# Fitting an antibody Fv to a helix-turn-helix regulator

The site considered here, on a helix-turn-helix transcriptional regulator from Eubacteriales, poses a problem of mixed chemistry. Its helices place acidic, basic and hydrophobic side chains close together, while its glycine-containing loops expose backbone. A binder must cover this surface and compensate the polar groups for the water it displaces. All structures and binding outcomes described below are computed, not measured.

Target sequence: MKLTPLRKRRVKAGMSEDLVADYLGITKGSLSMIERGHDNLRLEYAAKLSKLYKCTVDDICRDLGVL

Starting Fv sequence: VH: QVQLVQSGAEVKKPGASVKVSCKASGYTFTDHSIHWVRQAPGQGLEWMGYIRPSNGNTKYNEKFKGKATMTSDTSASTAYMELSSLRSDDTAVYYCARNLDPTIIFAYWGQGTTVTVSS VL: DIVMTQSPSTLSASVGDRVTITCKASQSVSKRLAWYQQKPGKAPKLLISDASNLQSGVPSRFSGSGSGTEFTLTISSLQPDDFATYFCQQYYNSPLTFGQGTKLEIK

Predicted structure:
């Protein structure tokens, strides 16, 4: 599998890991681990991603398999 | 109502340093990064880097590493950029800018600070 | 670094003309492309985000198009206020980079 659901959402939004990681204030590696389901996503980051990707927090949660 | 107000013009000699300030108002200072952009006389725009006031993290365009140092004072809602070991080719207008929420582009700009380096 | 190349460097035109400015990226930037207007002595003003999204307060005679590596800014009918320098800027990847600018002059 090339793309996880959350990684796919970022790619469809046309955004690089570098710029999204900068927006969240985390490292590029940390974002990659979150997108691959290896690290938990903090609620404040889910809120920021929903604004950045123009989706709902529920959409982010579904991407991560927690809804 | 977002405003970025920069410190006044500076005239410096080669080898000196200068610290430009950028005071932010109309939003929560720690919610957004402050970027710095330079424009040499008659030239285009160059992105220099940013500081994230919430945690002090910086990212520099490699071209300006060692030349520029970006800091902030959250109690004063002010970002700073210090240029060291000034040379004549550091003569430029230096802008601070803030991103447009929720996007990562520059909708809000300071008025610019002219730094002139001459012997 | 993603190099942004604008053409033309200088454009002479008359009020009422339709003009097109192009911006080419050295690699795909998707739609992460902004256009700015700058008048002498002033900071740049954001006109267009995401290649085609017109900013609030910007006249509808301005439009943008493109994706990937080629982008255009079009002014459908030039007004006296439109004579300025225009810059494109990619925000797909760091470092953020600008085109060298297109100076739009009155003929």
């Amino acid at each position: 599998m090339k793309l996880t659901p959350l990684r796919k959402r970022r790619v469809k939004a046309g955004m690089s890991e570098d710029l999204v990681a900068d927006y969240l204030g985390i490292t590029k590696g940390s974002l990659s681990m979150i997108e691959r389901g290896h690290d938990n996503l903090r609620l404040e980051y889910a809120a920021k991603l929903s604004k950045l990707y123009k989706c709902t927090v529920d959409d982010i949660c579904r991407d991560l398999g927690v809804l | 109502q977002v405003q970025l107000v920069q410190s006044g013009a500076e005239v410096k000699k080669p080898g000196a340093s200068v610290k430009v300030s950028c005071k932010a108002s109309g939003y929560t200072f720690t919610d957004h990064s402050i970027h710095w952009v330079r424009q040499a006389p008659g030239q285009g725009l160059e992105w220099m880097g940013y500081i994230r006031p919430s945690n002090g993290n910086t990212k520099y365009n490699e071209k300006f590493k060692g030349k520029a140092t970006m800091t902030s004072d959250t109690s004063a809602s002010t970002a700073y950029m210090e240029l060291s070991s000034l040379r004549s080719d550091d003569t430029a207008v230096y802008y601070c800018a803030r991103n447009l929420d929720p996007t990562i582009i520059f909708a809000y700009w300071g008025q610019g600070t002219t730094v002139t380096v001459s012997s | 670094d993603i190099v942004m190349t604008q053409s033309p460097s200088t454009l002479s035109a008359s009020v009422g003309d339709r003009v097109t400015i192009t911006c080419k990226a050295s690699q795909s930037v998707s739609k992460r492309l902004a256009w700015y207007q700058q008048k002498p002595g002033k900071a740049p003003k954001l006109l267009i985000s995401d290649a085609s999204n017109l900013q609030s307060g910007v006249p509808s005679r301005f439009s943008g198009s493109g994706s990937g590596t080629e982008f255009t800014l079009t002014i459908s009918s030039l007004q006296p206020d439109d004579f300025a320098t225009y810059f494109c800027q990619q925000y797909y990847n760091s470092p953020l980079t600008f085109g060298q600018g297109t100076k739009l002059e009155i003929k």

Binder residues carry the prefix VH or VL, and unprefixed residues belong to the target. Numbering is sequential along each chain and follows no antibody convention. Each step modifies the running best, initially the starting Fv.

## 1. VH Y50R

VH Y50, in CDR-H2, rests against target D22. Once the VH Y50R variant is considered, binding is expected to stay level with the running best, and the change is not kept. The arginine forms a salt bridge with D22, but VH K59 loses its own, and VH R52 loses its hydrogen bond to the Y23 backbone. The new ion pair probably just replaces an existing one.

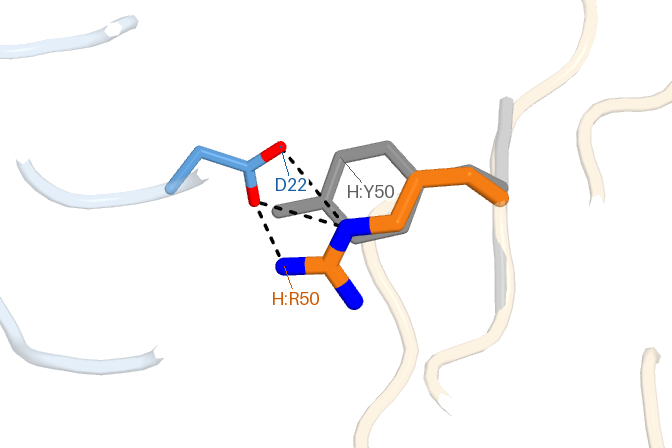
VH Y50R near target D22, with the old side chain in gray, the new one in orange and the target in blue. The close-ups each come from a single predicted structure, whose polar contacts are dashed; some don't hold up in repeat predictions, and the text doesn't count them.

## 2. VL Y91R

VL Y91, in CDR-L3, only grazes L19. Carrying VL Y91R, the binder is predicted to be impaired in binding. The variant cannot be placed reliably on the target, so its contacts are unknown. A charged group may be a poor neighbour for the hydrophobic leucine.

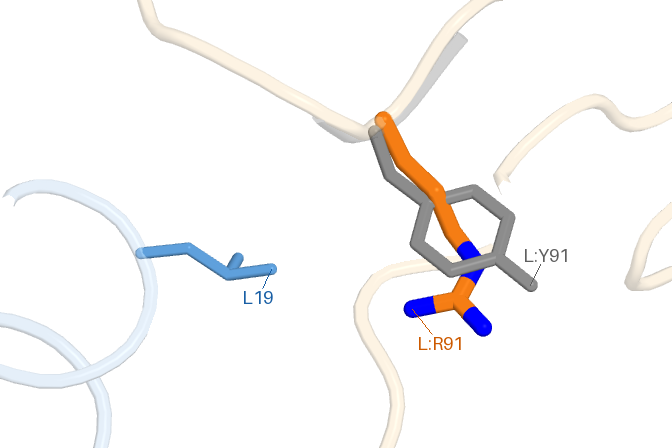
VL Y91R beside target L19.

## 3. VL Y92K

VL Y92 lies along the loop of G14, M15 and S16, with its backbone hydrogen-bonded to S16. VL Y92K weakens predicted binding. No dependable bound arrangement emerges, but a flexible lysine plausibly covers this loop less well than a flat ring.

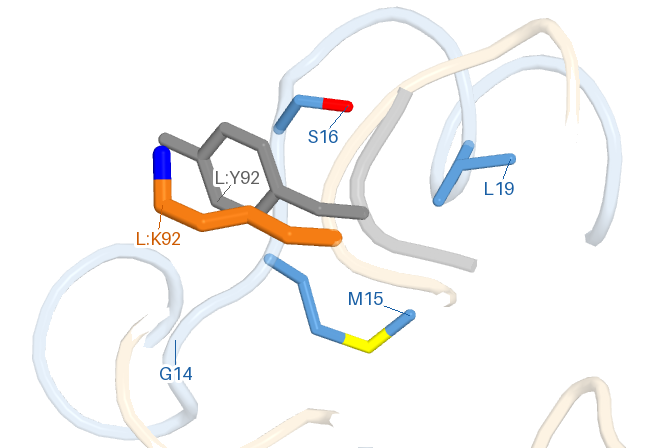
VL Y92K with target G14, M15, S16 and L19.

## 4. VH N55L, VH P102L and VL N93Y

VH N55 has no lasting target contact, VH P102 in CDR-H3 sits against K51, and VL N93 brushes S16, D18 and L19. With leucine at both VH positions and tyrosine at the VL position, binding is expected to decrease. The modelled complex is uncertain, and the loss cannot be assigned to any one change.

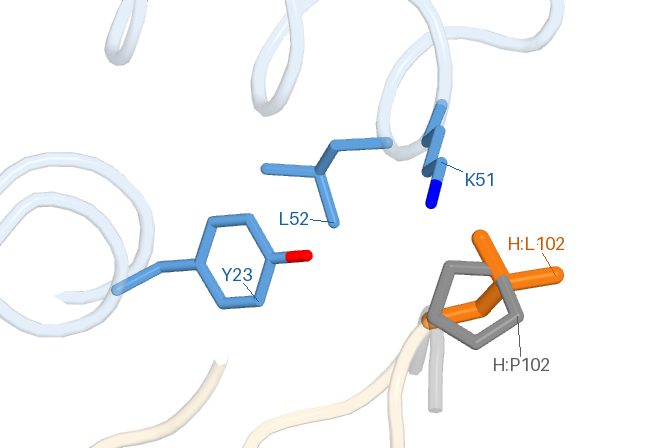
VH P102L with target Y23, K51 and L52.

## 5. VL S30R

VL S30, in CDR-L1, touches G14. Carrying VL S30R, the binder is predicted to bind less well than the running best, still the starting Fv. Arginine may be too large for this close approach to the loop, although there is no trustworthy geometry to confirm it.

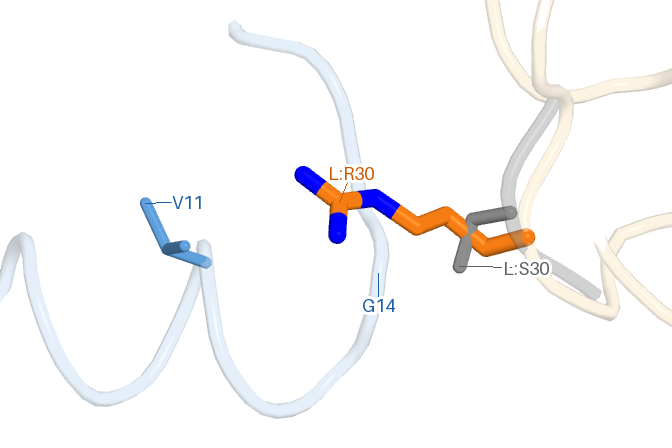
VL S30R near target V11 and G14.

## 6. VH R52Y

VH R52, in CDR-H2, hydrogen-bonds to the backbone of D22 and Y23 and contacts G25. VH R52Y greatly improves predicted binding and enters the running best.

The tyrosine lies against L24 and G25 and hydrogen-bonds to K48. Elsewhere, the VH D31 backbone bonds to K48, VH N57 bonds to the G25 backbone, and VH I104 meets D22. Some packing is lost, that of VL S30 and VL Y92 with G14 and of VL R32 with M15. A ring probably suits the flat surface that glycine leaves open, letting the neighbouring VH loops settle onto the target.

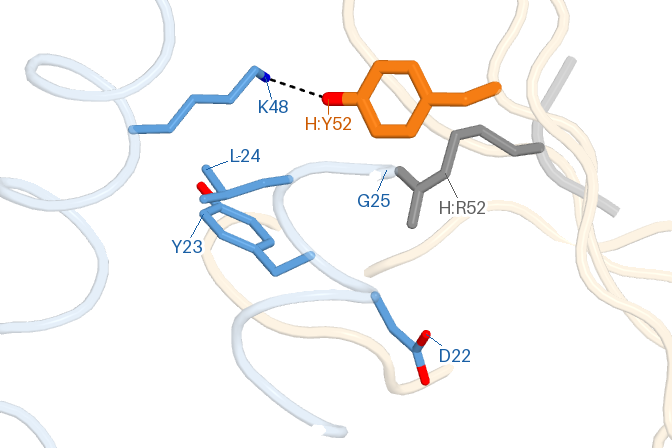
VH R52Y with target D22, Y23, L24, G25 and K48.

## 7. VH P102D

VH P102 now rests on both K51 and L52. Once VH P102D is introduced, binding is expected to decrease. The aspartate touches K51 without forming a salt bridge and leaves L52, while VH D101 bonds to Y23 through its backbone instead of its side chain. A second carboxylate beside VH D101 may pay the cost of shedding water without gaining a charged partner.

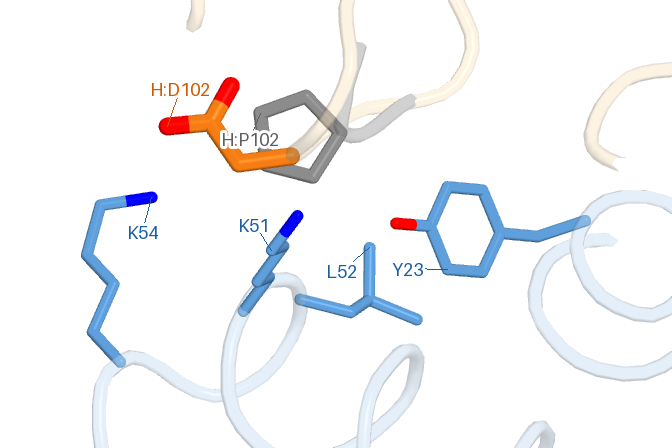
VH P102D with target Y23, K51, L52 and K54.

## 8. VL L96Y

VL L96, in CDR-L3, makes no consistent contact with the target. Carrying VL L96Y, the binder is improved in predicted binding and becomes the running best. The tyrosine packs against D22 and hydrogen-bonds to both D22 and the D18 backbone. Its length and hydroxyl apparently reach polar groups that leucine cannot engage, without displacing other contacts.

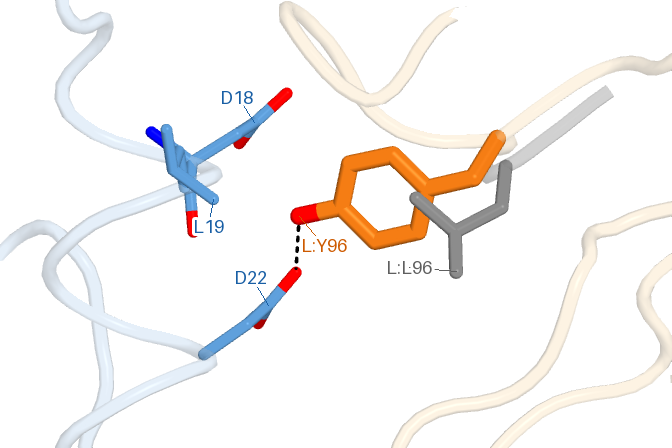
VL L96Y with target D18, L19 and D22.

## 9. VH P102S

In this running best, VH P102 leans on K51. VH P102S has essentially no effect on predicted binding, and proline stays. Serine only skims Y23, K51 and L52. VH Y52 loses its bond to K48, and VH D101 loses its K51 salt bridge and again bonds to Y23 through its backbone. These interactions therefore seem dispensable, which points to the added charge as the difficulty in step 7.

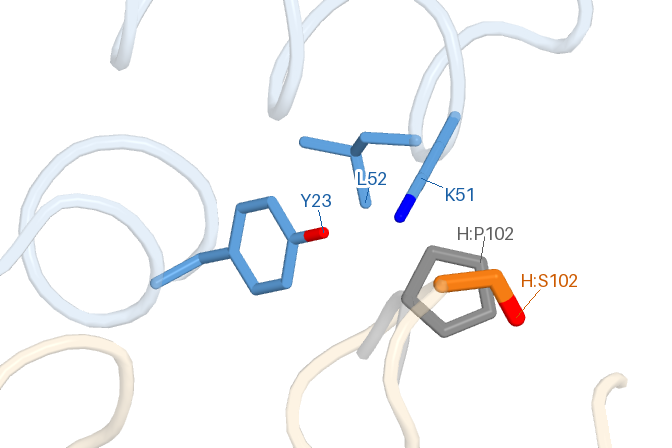
VH P102S with target Y23, K51 and L52.

## 10. VH K59Y

VH K59, in CDR-H2, forms salt bridges with D18 and D22 and packs against the latter. For the VH K59Y variant, binding is expected to fall sharply. No reliable complex is obtained. The likely cause is that neutral tyrosine cannot balance two carboxylates lying a helical turn apart.

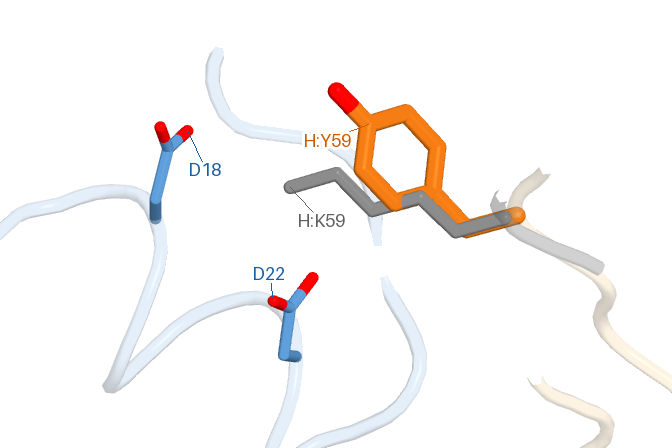
VH K59Y with target D18 and D22.

## 11. VH N99G, VH D101S and VL N93D

VH N99 lightly touches Y23, VH D101 hydrogen-bonds to Y23 and pairs with K51, and VL N93 hydrogen-bonds to S16. Carrying VH N99G, VH D101S and VL N93D, the binder is predicted to be severely impaired in binding.

The glycine makes no stable contact, the serine scarcely reaches Y23 and K51, and the new aspartate lies near D18. Hydrogen bonds are lost between the VL S94 backbone and D18, VL Y96 and the D18 backbone, and the VH D31 backbone and K48. Repulsion from D18 is a plausible contributor, but no change is tested alone.

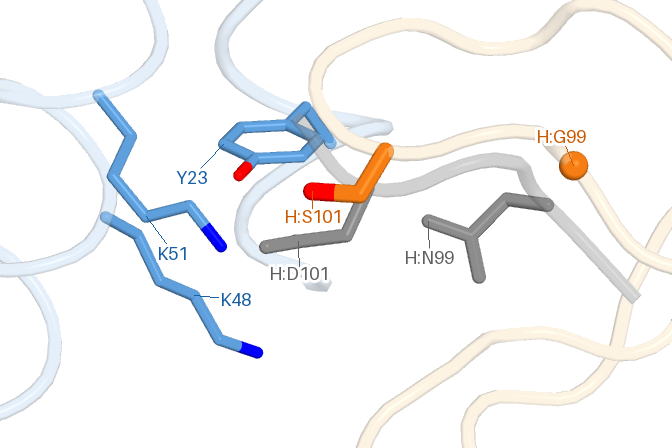
VH D101S and VH N99G with target Y23, K48 and K51.

## 12. VH Y52H, VH F106S and VL S30N

VH Y52 covers L24 and G25 and bonds to K48, VH F106 has no persistent target contact, and VL S30 is again touching G14. Together, VH Y52H, VH F106S and VL S30N improve predicted binding, and all are carried forward.

Histidine keeps the ring packing and hydrogen-bonds to the backbone of D22 and G25. The tyrosine's bond to K48 disappears, as does that from the VH D31 backbone. VH S106 gains no contact, and VL N30 stays against G14. A ring that also bonds to backbone may suit this helix end, although histidine's contribution cannot be separated from the others.

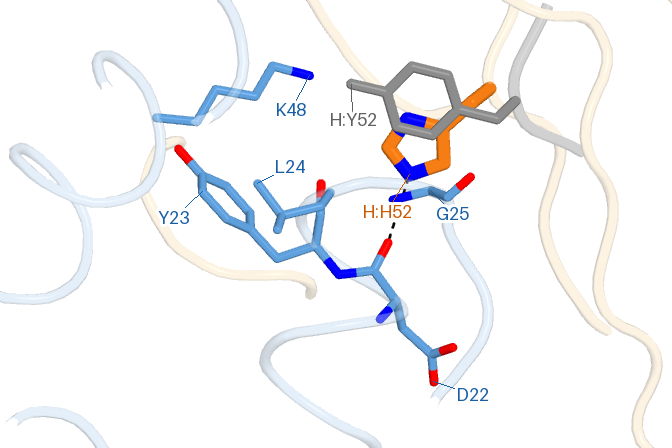
VH Y52H with target D22, Y23, L24, G25 and K48.

## 13. VH T103R

VH T103, in CDR-H3, has only glancing contact with Y23. With VH T103R, binding is expected to decrease relative to the running best. The arginine approaches the like-charged K54. Packing is lost between VH I104 and Y23 and between VL Y91 and L19, while VL S94 trades packing against D18 for a hydrogen bond. Repulsion may shift the binder enough to loosen its hydrophobic contacts.

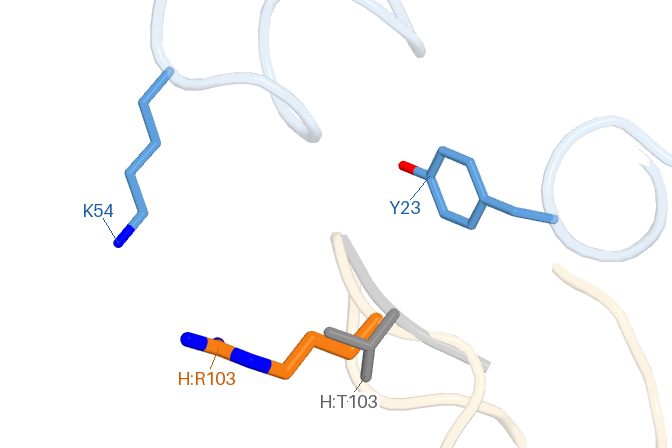
VH T103R with target Y23 and K54.

## 14. VL N30E, VL Y91I and VL Y96I

VL N30 contacts G14, VL Y91 rests on L19, and VL Y96 bonds to D22 and the D18 backbone. Combining VL N30E, VL Y91I and VL Y96I greatly weakens predicted binding and leaves the bound geometry unresolved. Isoleucine cannot reproduce the hydrogen bonds of VL Y96, but either accompanying change could also contribute.

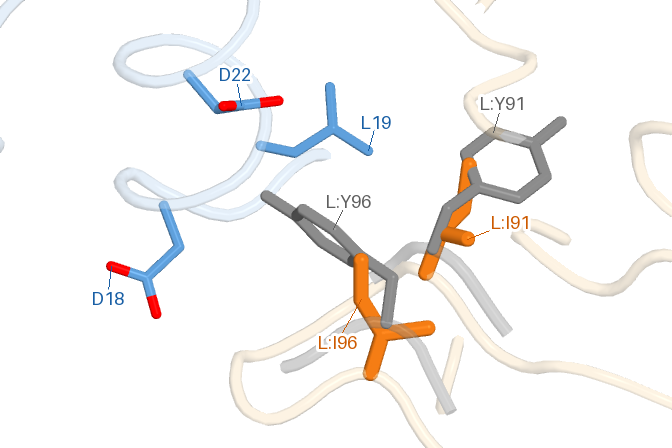
VL Y96I and VL Y91I with target D18, L19 and D22.

## 15. VH P102Y

VH P102 now contacts Y23, K51 and L52. Carrying VH P102Y, the binder is about unchanged in predicted binding, so proline is retained. The tyrosine packs only against K51. VH D101 rearranges as in step 9 and VL Y91 leaves L19, while the VH D31 backbone regains its bond to K48. Since serine also performs like proline, size seems to matter little here.

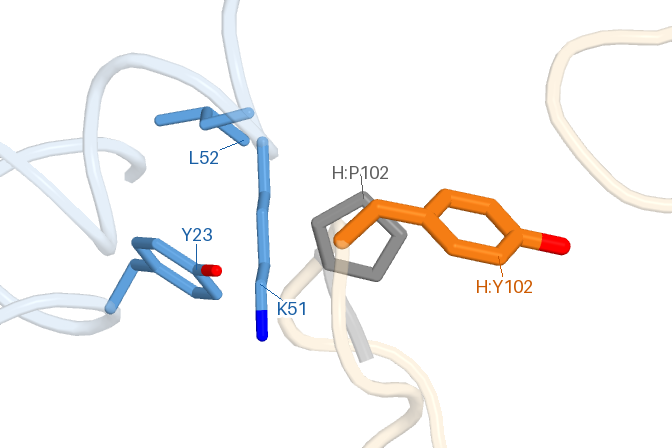
VH P102Y with target Y23, K51 and L52.

## What the target asks of a binder

The best design is that of step 12, which carries VH R52H, VH F106S, VL S30N and VL L96Y relative to the start. It is predicted to bind far better than the starting Fv, and its interface is modelled with confidence.

Final sequence: VH: QVQLVQSGAEVKKPGASVKVSCKASGYTFTDHSIHWVRQAPGQGLEWMGYIHPSNGNTKYNEKFKGKATMTSDTSASTAYMELSSLRSDDTAVYYCARNLDPTIISAYWGQGTTVTVSS VL: DIVMTQSPSTLSASVGDRVTITCKASQSVNKRLAWYQQKPGKAPKLLISDASNLQSGVPSRFSGSGSGTEFTLTISSLQPDDFATYFCQQYYNSPYTFGQGTKLEIK

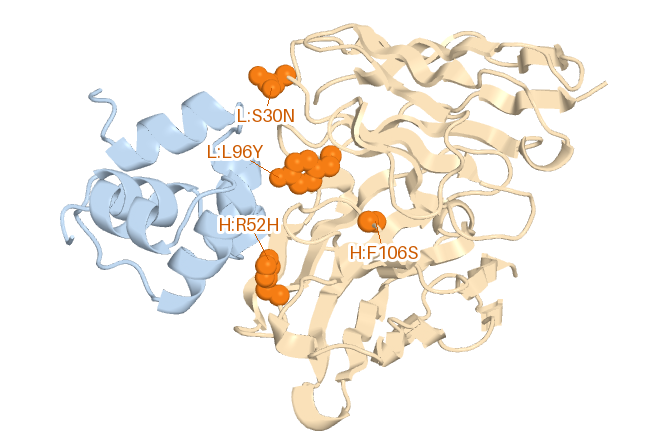
The final complex, with the target in pale blue, the binder in pale orange and side chains that differ from the start as orange spheres.

The predictions favor meeting D18 and D22 with a positive charge, VH K59, supported by the hydrogen-bonding rings of VH Y50 and VL Y96. Over L24 and G25 they favor a polar ring at VH position 52, with VH N55 and VH N57 bonding to the G25 backbone. VH I104 and VL Y91 supply hydrophobic cover for L19, the former also for Y23. The stretch from A13 to S16 is held by aromatic packing from VL Y92 and hydrogen bonds from VL R32 and VL N93. VH position 102 accepts proline, serine or tyrosine.

The predictions disfavor exchanging VH K59 for tyrosine, and placing long basic side chains at VL positions 30, 91 and 92 or at VH position 103, near K54. They also disfavor aspartate at VH position 102 and, less certainly, at VL position 93, beside D18.